Client: A tryptophan sits among the leucines of a helix in my target, restriction endonuclease subunit S from Mesomycoplasma ovipneumoniae.

The target sequence, possibly one domain: MSKNSNIPEIRIKGFNPTWVKKRLGDALKHEQSWKYIESSTKYFNHGIPVLTPGKTFVLGYAKDTKNIKKASENSPIILFDDFTTQSRFINFNFKVRSSVLKLLINKNPKDNLHFHYLILQKIKHDVRHHVLHWLPLFVNFTFFQPDWSELQKISRLLKLLKTWLIKLEKKSTC

The starting minibinder, 67 residues: MSKKDEEALEKLNAFMEEKGISTERGARIISRIFKRAEENGWDVGDILAALAKDPDVRAMAEFLLEQ

Predicted complex (target, then binder):
């Protein structure tokens, strides 16, 4: 239960400890994937990647560039399998194989999709029920989210610490 | 990386020397936190809580936030 606490334990001066309670369904919107299905089961070794969020991430490539889902570093997508509840964070153009896959993005474009992706990864549940999961279950999960200003401060801090580590490694490699 | 961020990292090293914070120990702790966060799917709140446990790492984080 402590791992799923509504308010994370923060003892770093400079952060606002009050985060906003949100439902995952209020944070993310979904798009059905049927527009982006590669209908051919013959894959190539080049072209548009055909994805699944499962163990085999890239099934193969398609030559047809029509009806691709566009994504980028600035406009990422969460690919969510409604049956298995597996997901992947995607920042490149792609197609999919199955209409049971959901494409998730932020309802508020100012929010950080990677933060919501990490929340999604923390959800623990029993998939043995063999049902679709997004609408009946996942949308109802709640979490605490820092506001945009707080999230920017956290992101910058973590970036600075990672950069600091990299610079130390470079100095020591001689 | 912005000019502000570059200055912050330069000042961090000076701050650590002033406070007697070991660079090697700080780097080991922070690197371990990031590795565990990646392996265990931690959100940013989990990472912040871990950073806060060690007094030296917490001081480094608080210093950077002020920059």
């Amino acid at each position: 239960m402590s791992k799923n606490s509504n308010i994370p334990e923060i003892r770093i001066k400079g952060f606002n400890p009050t985060w906003v309670k949100k439902r995952l369904g209020d944070a993310l919107k979904h798009e059905q994937s049927w527009k982006y299905i590669e209908s051919s089961t013959k894959y190539f070794n080049h072209g548009i990647p055909v994805l699944t969020p499962g163990k085999t991430f890239v099934l193969g490539y398609a030559k047809d560039t029509k009806n691709i889902k566009k994504a980028s570093e600035n406009s990422p997508i969460i690919l969510f399998d409604d049956f298995t509840t597996q997901s992947r964070f995607i920042n490149f153009n792609f197609k999919v194989r199955s209409s049971v896959l959901k494409l998730l993005i932020n309802k508020n474009p100012k929010d950080n999709l990677h933060f919501h992706y990490l929340i999604l990864q923390k959800i623990k549940h029993d998939v043995r029920h063999h049902v679709l999961h997004w609408l009946p279950l996942f949308v109802n999960f709640t979490f605490f989210q820092p506001d945009w200003s707080e999230l920017q401060k956290i992101s910058r801090l973590l970036k600075l610490l990672k950069t600091w580590l990299i610079k130390l490694e470079k100095k020591s490699t001689c | 990386m912005s000019k502000k961020d570059e200055e912050a990292l330069e000042k961090l090293n000076a701050f650590m020397e002033e406070k007697g914070i070991s660079t090697e120990r700080g780097a080991r702790i922070i690197s371990r936190i990031f590795k565990r966060a990646e392996e265990n799917g931690w959100d940013v709140g989990d990472i912040l809580a871990a950073l806060a446990k060690d007094p030296d790492v917490r001081a480094m984080a608080e210093f950077l936030l002020e920059q």

Consultant: That is Trp164, which the binder's first, second and fourth helices all touch. Every structure and outcome here is a computed prediction, not an experimental measurement. Changes are in the binder; the residues they contact are the target's.

Client: The first step is T23I with E66N. Thr23 lies against Trp164 and Leu168; Glu66 has no steady partner. Briefly, what happens to binding?

Consultant: It is predicted to improve, so this becomes the parent sequence. Ile23 keeps both contacts, probably suiting these nonpolar partners better, and Asn66 hydrogen-bonds to the Lys13 backbone. Either could be responsible.

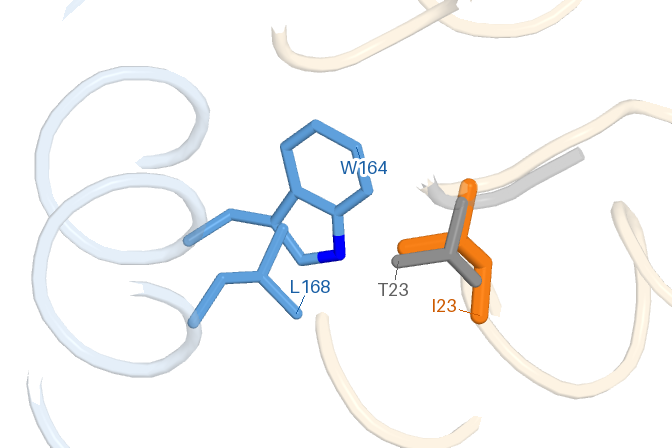
T23I beside Trp164 and Leu168, with the old side chain gray, the new one orange and target residues blue. The close-ups each come from a single predicted structure, whose polar contacts are dashed; the text goes by what most predictions agree on, which may be fewer bonds.

Client: Met1 touches Thr163, and Leu64, in helix four, touches Leu157, Leu160 and Leu161. Does M1G with L64M reduce binding?

Consultant: No, predicted binding holds, and the parent stays. Gly1 has no steady contact and Met64 loses Leu161, so those contacts seem dispensable here.

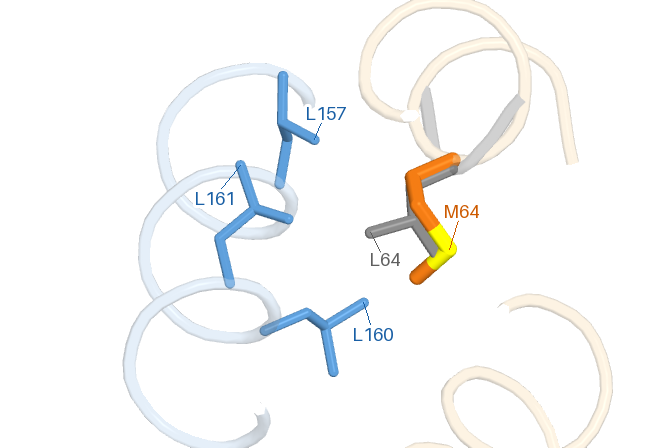
L64M with target Leu157, Leu160 and Leu161.

Client: Characterise D5I, V44L and L48H. Asp5 pairs with Arg156 and touches Leu160. In helix three, Val44 meets Phe115, Leu151, Ile154 and Leu158, and Leu48 meets Ile10 and Ile154.

Consultant: Unfavourable: modelled binding suffers badly. The pose shifts, the salt bridge disappears, Leu44 keeps only Ile154, and His48 moves to Pro8, Arg11, Ile12 and Phe15. Polar histidine may fit poorly in this hydrophobic patch.

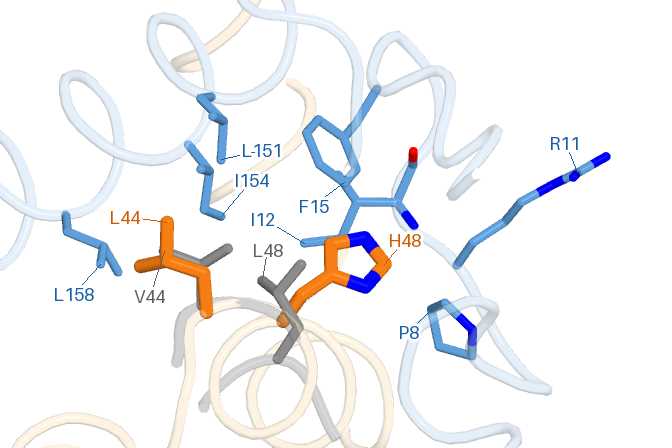
V44L and L48H with target Pro8, Arg11, Ile12, Phe15, Leu151, Ile154 and Leu158.

Client: Lys4 sits near the likewise positive Arg156, Ser31 touches Leu165, and Gly41 grazes Leu118 and Lys122. Do K4E, S31D and G41S enhance affinity?

Consultant: Yes, predicted affinity is enhanced, giving a new parent. Glu4 only brushes Arg156 but plausibly relieves repulsion. Asp31 keeps Leu165, Ser41 skims Gln121, and the binder's Asp5 adds a salt bridge to Lys159.

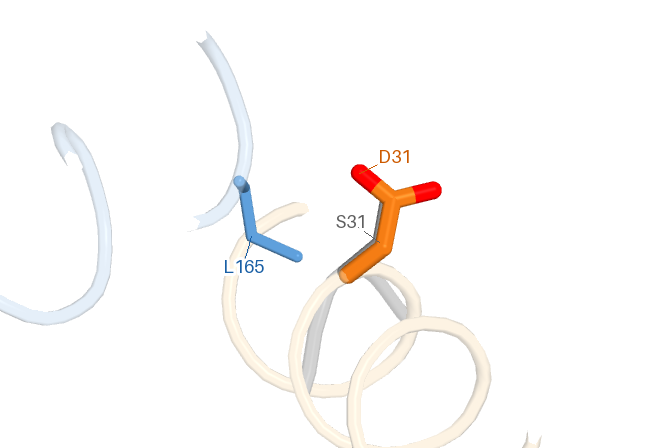
S31D beside target Leu165.

Client: Briefly, L9Q, F34L and A61R? Leu9 contacts Leu160, Thr163 and Trp164; Phe34 contacts Leu158, Leu161, Lys162 and Leu165; Ala61 contacts Leu157.

Consultant: They severely impair predicted binding, and no reliable complex emerges. Putting polar side chains against hydrophobic ones while shrinking the aromatic residue may undermine the core.

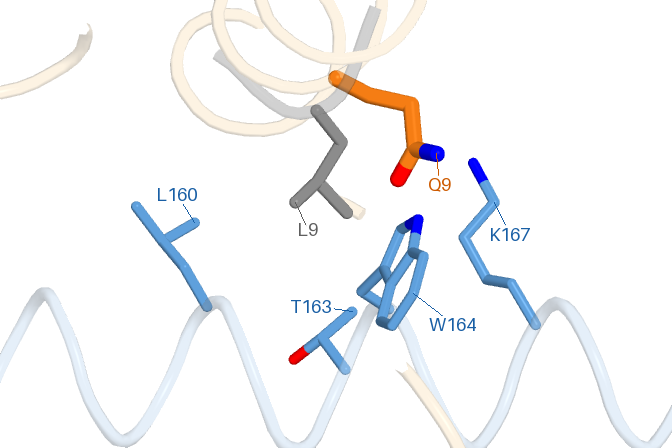
L9Q laid onto the earlier pose, with target Leu160, Thr163, Trp164 and Lys167.

Client: Met16 touches Trp164, while Arg58 and Asn66 hydrogen-bond to the backbone at Glu9 and Lys13 respectively. Do M16L, R58N and N66Q reduce binding?

Consultant: Yes, computed binding falls. Leu16 still reaches Trp164, but both hydrogen bonds vanish. Gripping that target loop probably takes side chains of particular lengths.

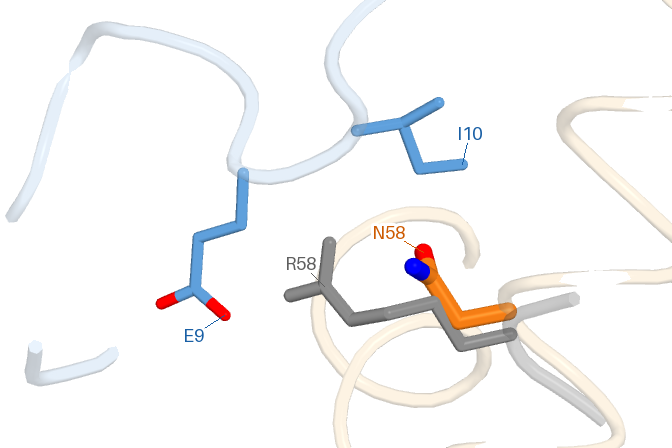
R58N with target Glu9 and Ile10.

Client: Characterise E4Q, A61Y and E62L. Glu4 and Glu62 only graze Arg156 and Ile10 respectively; Ala61 rests on Leu157.

Consultant: Strongly unfavourable in the prediction. Gln4 and Leu62 make only glancing contact. Tyr61 adds Ile12, but the binder's Arg58 loses its hydrogen bond, so the ring may crowd the loop.

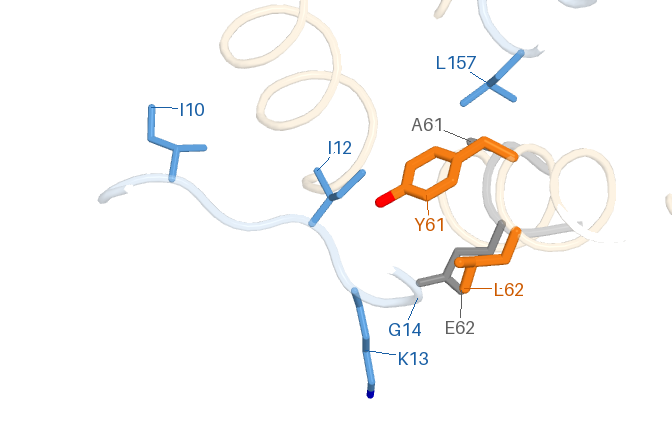
A61Y and E62L with target Ile10, Ile12, Lys13, Gly14 and Leu157.

Client: Asp5 pairs with Arg156 and Lys159, Ile23 touches Trp164 and Leu168, and Leu65 spans Ile10, Arg11, Ile12, Lys153, Ile154 and Leu157. Do D5H, I23L and L65A enhance affinity?

Consultant: No, expected affinity is diminished. His5 forms neither salt bridge, although the binder's Glu4 picks up Arg156. Leu23 loses Leu168, and Ala65 reaches only Phe15, probably too small to bridge the target's loop and helix.

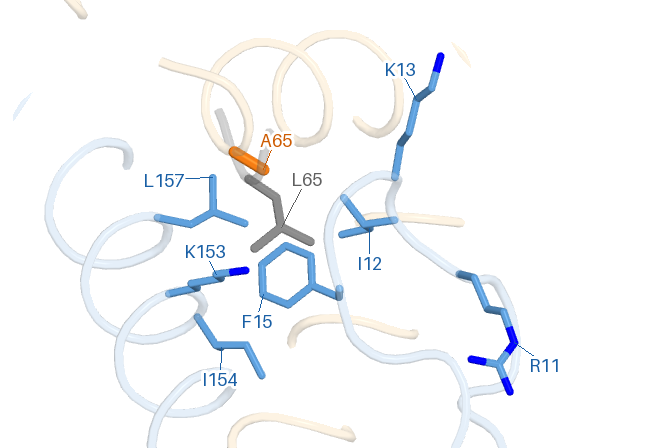
L65A with target Arg11, Ile12, Lys13, Phe15, Lys153, Ile154 and Leu157.

Client: Briefly, D31F, A49G and E62D? Asp31 touches Leu165, Ala49 touches Glu9, and Glu62 brushes Ile10.

Consultant: They impair modelled binding. Phe31 and Asp62 keep similar contacts, and Gly49 nearly loses Glu9. Glycine might loosen helix three, but the contacts explain little.

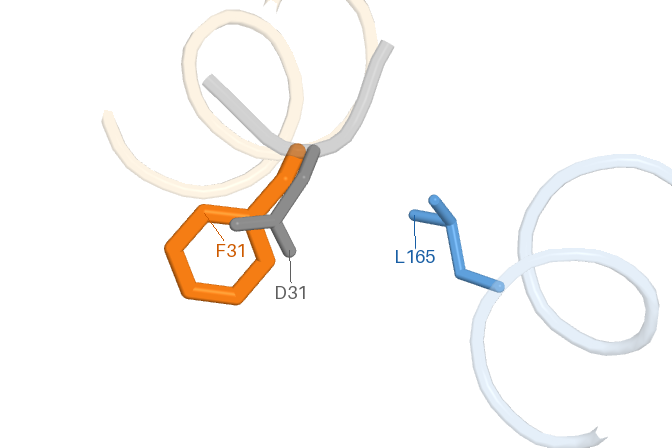
D31F beside target Leu165.

Client: Asp46 pairs with Lys122, Leu48 meets Ile10 and Ile154, and Ala61 meets Leu157. Do D46P, L48I and A61H reduce binding?

Consultant: Yes, predicted binding drops sharply, with no dependable pose. Proline removes the charge and may distort helix three; branching at 48 or bulk at 61 could also interfere.

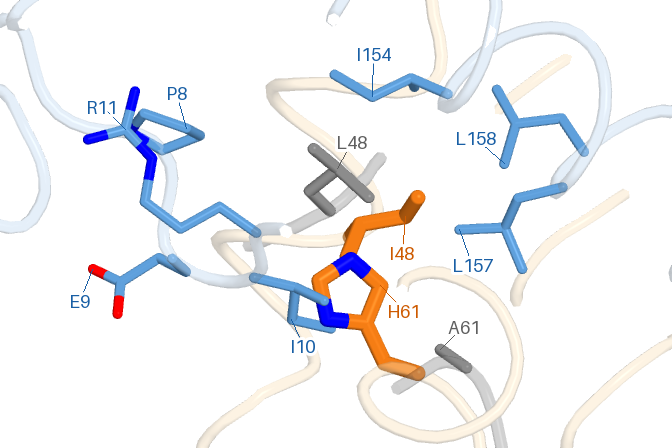
L48I and A61H laid onto the earlier pose, with target Pro8, Glu9, Ile10, Arg11, Ile154, Leu157 and Leu158.

Client: Characterise I23M, I30E and A61Q. Ile23 contacts Trp164 and Leu168, Ile30 contacts Leu161 and Leu165, and Ala61 contacts Leu157.

Consultant: Very unfavourable: computed binding suffers, and the binder's placement is uncertain. Glu30 would put a charge against leucines. Position 61 is again enlarged, though never on its own.

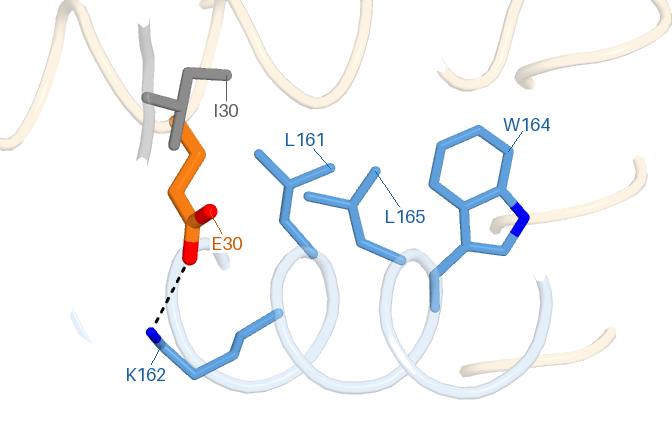
I30E with target Leu161, Lys162, Trp164 and Leu165.

Client: Ala27, in helix two, touches Trp164; Asn40 has no steady partner; Trp42 skims Leu118. Do A27I, N40K and W42Y enhance affinity?

Consultant: Yes, predicted affinity rises, making this the parent. Ile27 covers Trp164, Leu165 and Leu168, taking over from the binder's Ile23. Lys40 and Tyr42 gain no contacts, so the fuller hydrophobic packing is the likeliest cause, though it is not isolated.

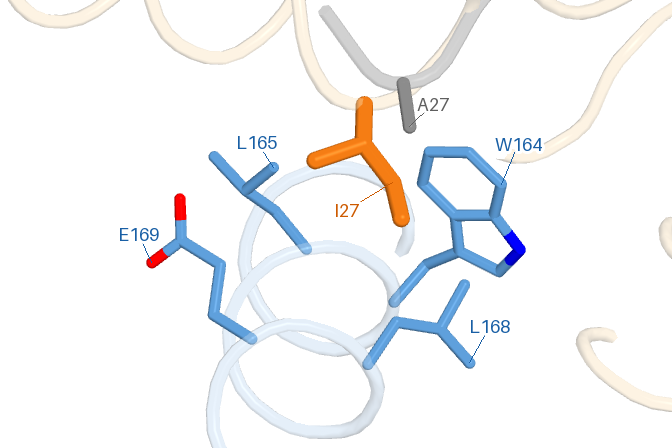
A27I with target Trp164, Leu165, Leu168 and Glu169.

Client: Briefly, F34L with L48F? Phe34 now lies against Leu161 and Lys162, and Leu48 against Ile154.

Consultant: They greatly impair predicted binding. Leu34 loses Lys162. Phe48 adds Ile10 and Leu157, but the binder's Ala61 loses Leu157, suggesting the ring wedges the surfaces apart.

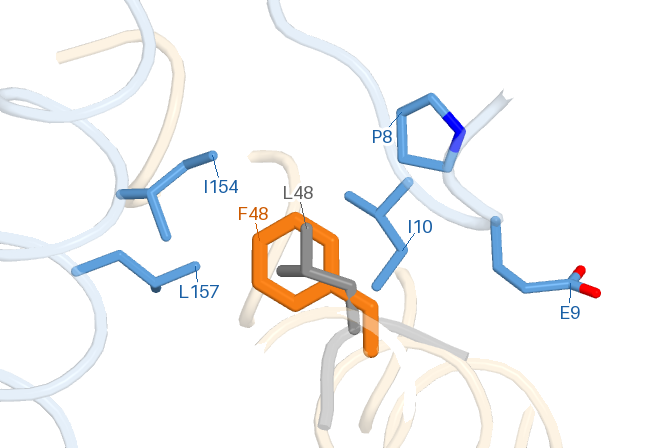
L48F with target Pro8, Glu9, Ile10, Ile154 and Leu157.

Client: Phe34 has those same partners, and Asn66 bonds to the Lys13 backbone. Does F34Y with N66V reduce binding?

Consultant: Yes, the model expects a reduction. Tyr34 keeps both partners and hydrogen-bonds to the Leu158 backbone. Val66 loses its bond, although the binder's Glu62 takes it up. Burying a hydroxyl may be costly, but the contacts leave the cause unclear.

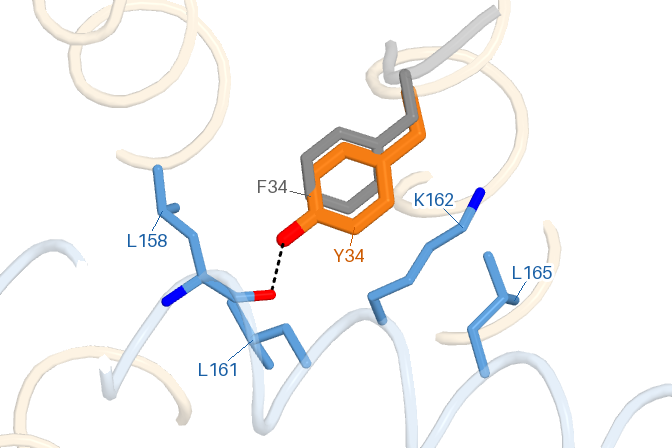
F34Y with target Leu158, Leu161, Lys162 and Leu165.

Client: Characterise N13H, D43K and L51P. Asn13 hydrogen-bonds to Trp164, Asp43 pairs with Lys122 beside Leu118 and Ile119, and Leu51 touches Leu161.

Consultant: Highly unfavourable: predicted binding suffers, leaving no trustworthy arrangement. Lys43 would face another positive charge, Pro51 could break helix three, and His13 may miss the tryptophan.

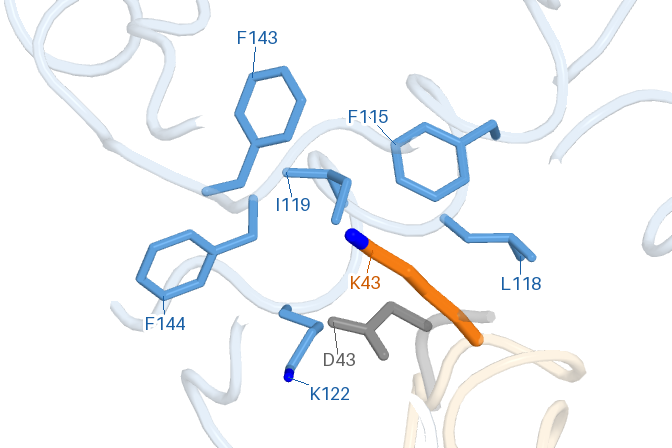
D43K laid onto the earlier pose, with target Phe115, Leu118, Ile119, Lys122, Phe143 and Phe144.

Client: Which design is best overall?

Consultant: The one carrying T23I, E66N, K4E, S31D, G41S, A27I, N40K and W42Y. It is predicted to bind far better than the start, with a confidently modelled interface.

Its sequence: MSKEDEEALEKLNAFMEEKGISIERGIRIIDRIFKRAEEKSYDVGDILAALAKDPDVRAMAEFLLNQ

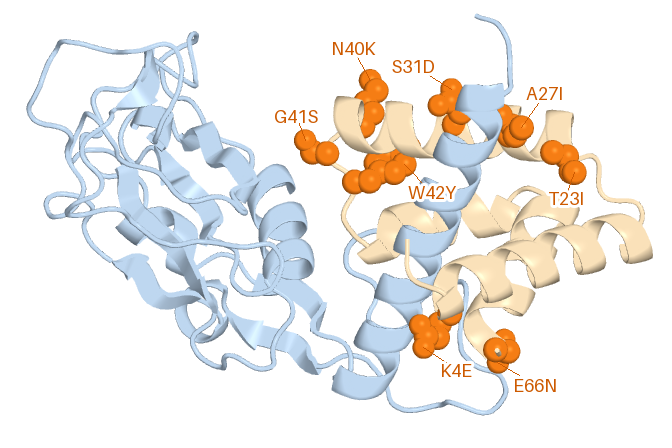
The whole final complex, with the target pale blue, the binder pale orange and side chains that differ from the start as orange spheres.

Client: What does this target want from a binder?

Consultant: The predictions favour hydrophobic cover for its Trp164 and neighbouring leucines: binder Leu9, Leu12, Met16, Ile27, Ile30, Phe34 and Leu51, with Asn13 hydrogen-bonding to the tryptophan. Between the target's early loop and that helix, they favour leucine at binder positions 48 and 65 and a small alanine at 61.

Around the rim, they favour acidic binder residues at 4 and 5, near target Arg156 and Lys159, and at 43 and 46, facing Lys122. Binder Arg58 and Asn66 hold the loop's backbone.

They disfavour polar residues in the hydrophobic patch, bulk at 48 or 61, proline in helix three and positive charge facing the target's basic residues. Since the changes come in groups, each single-position preference remains an inference.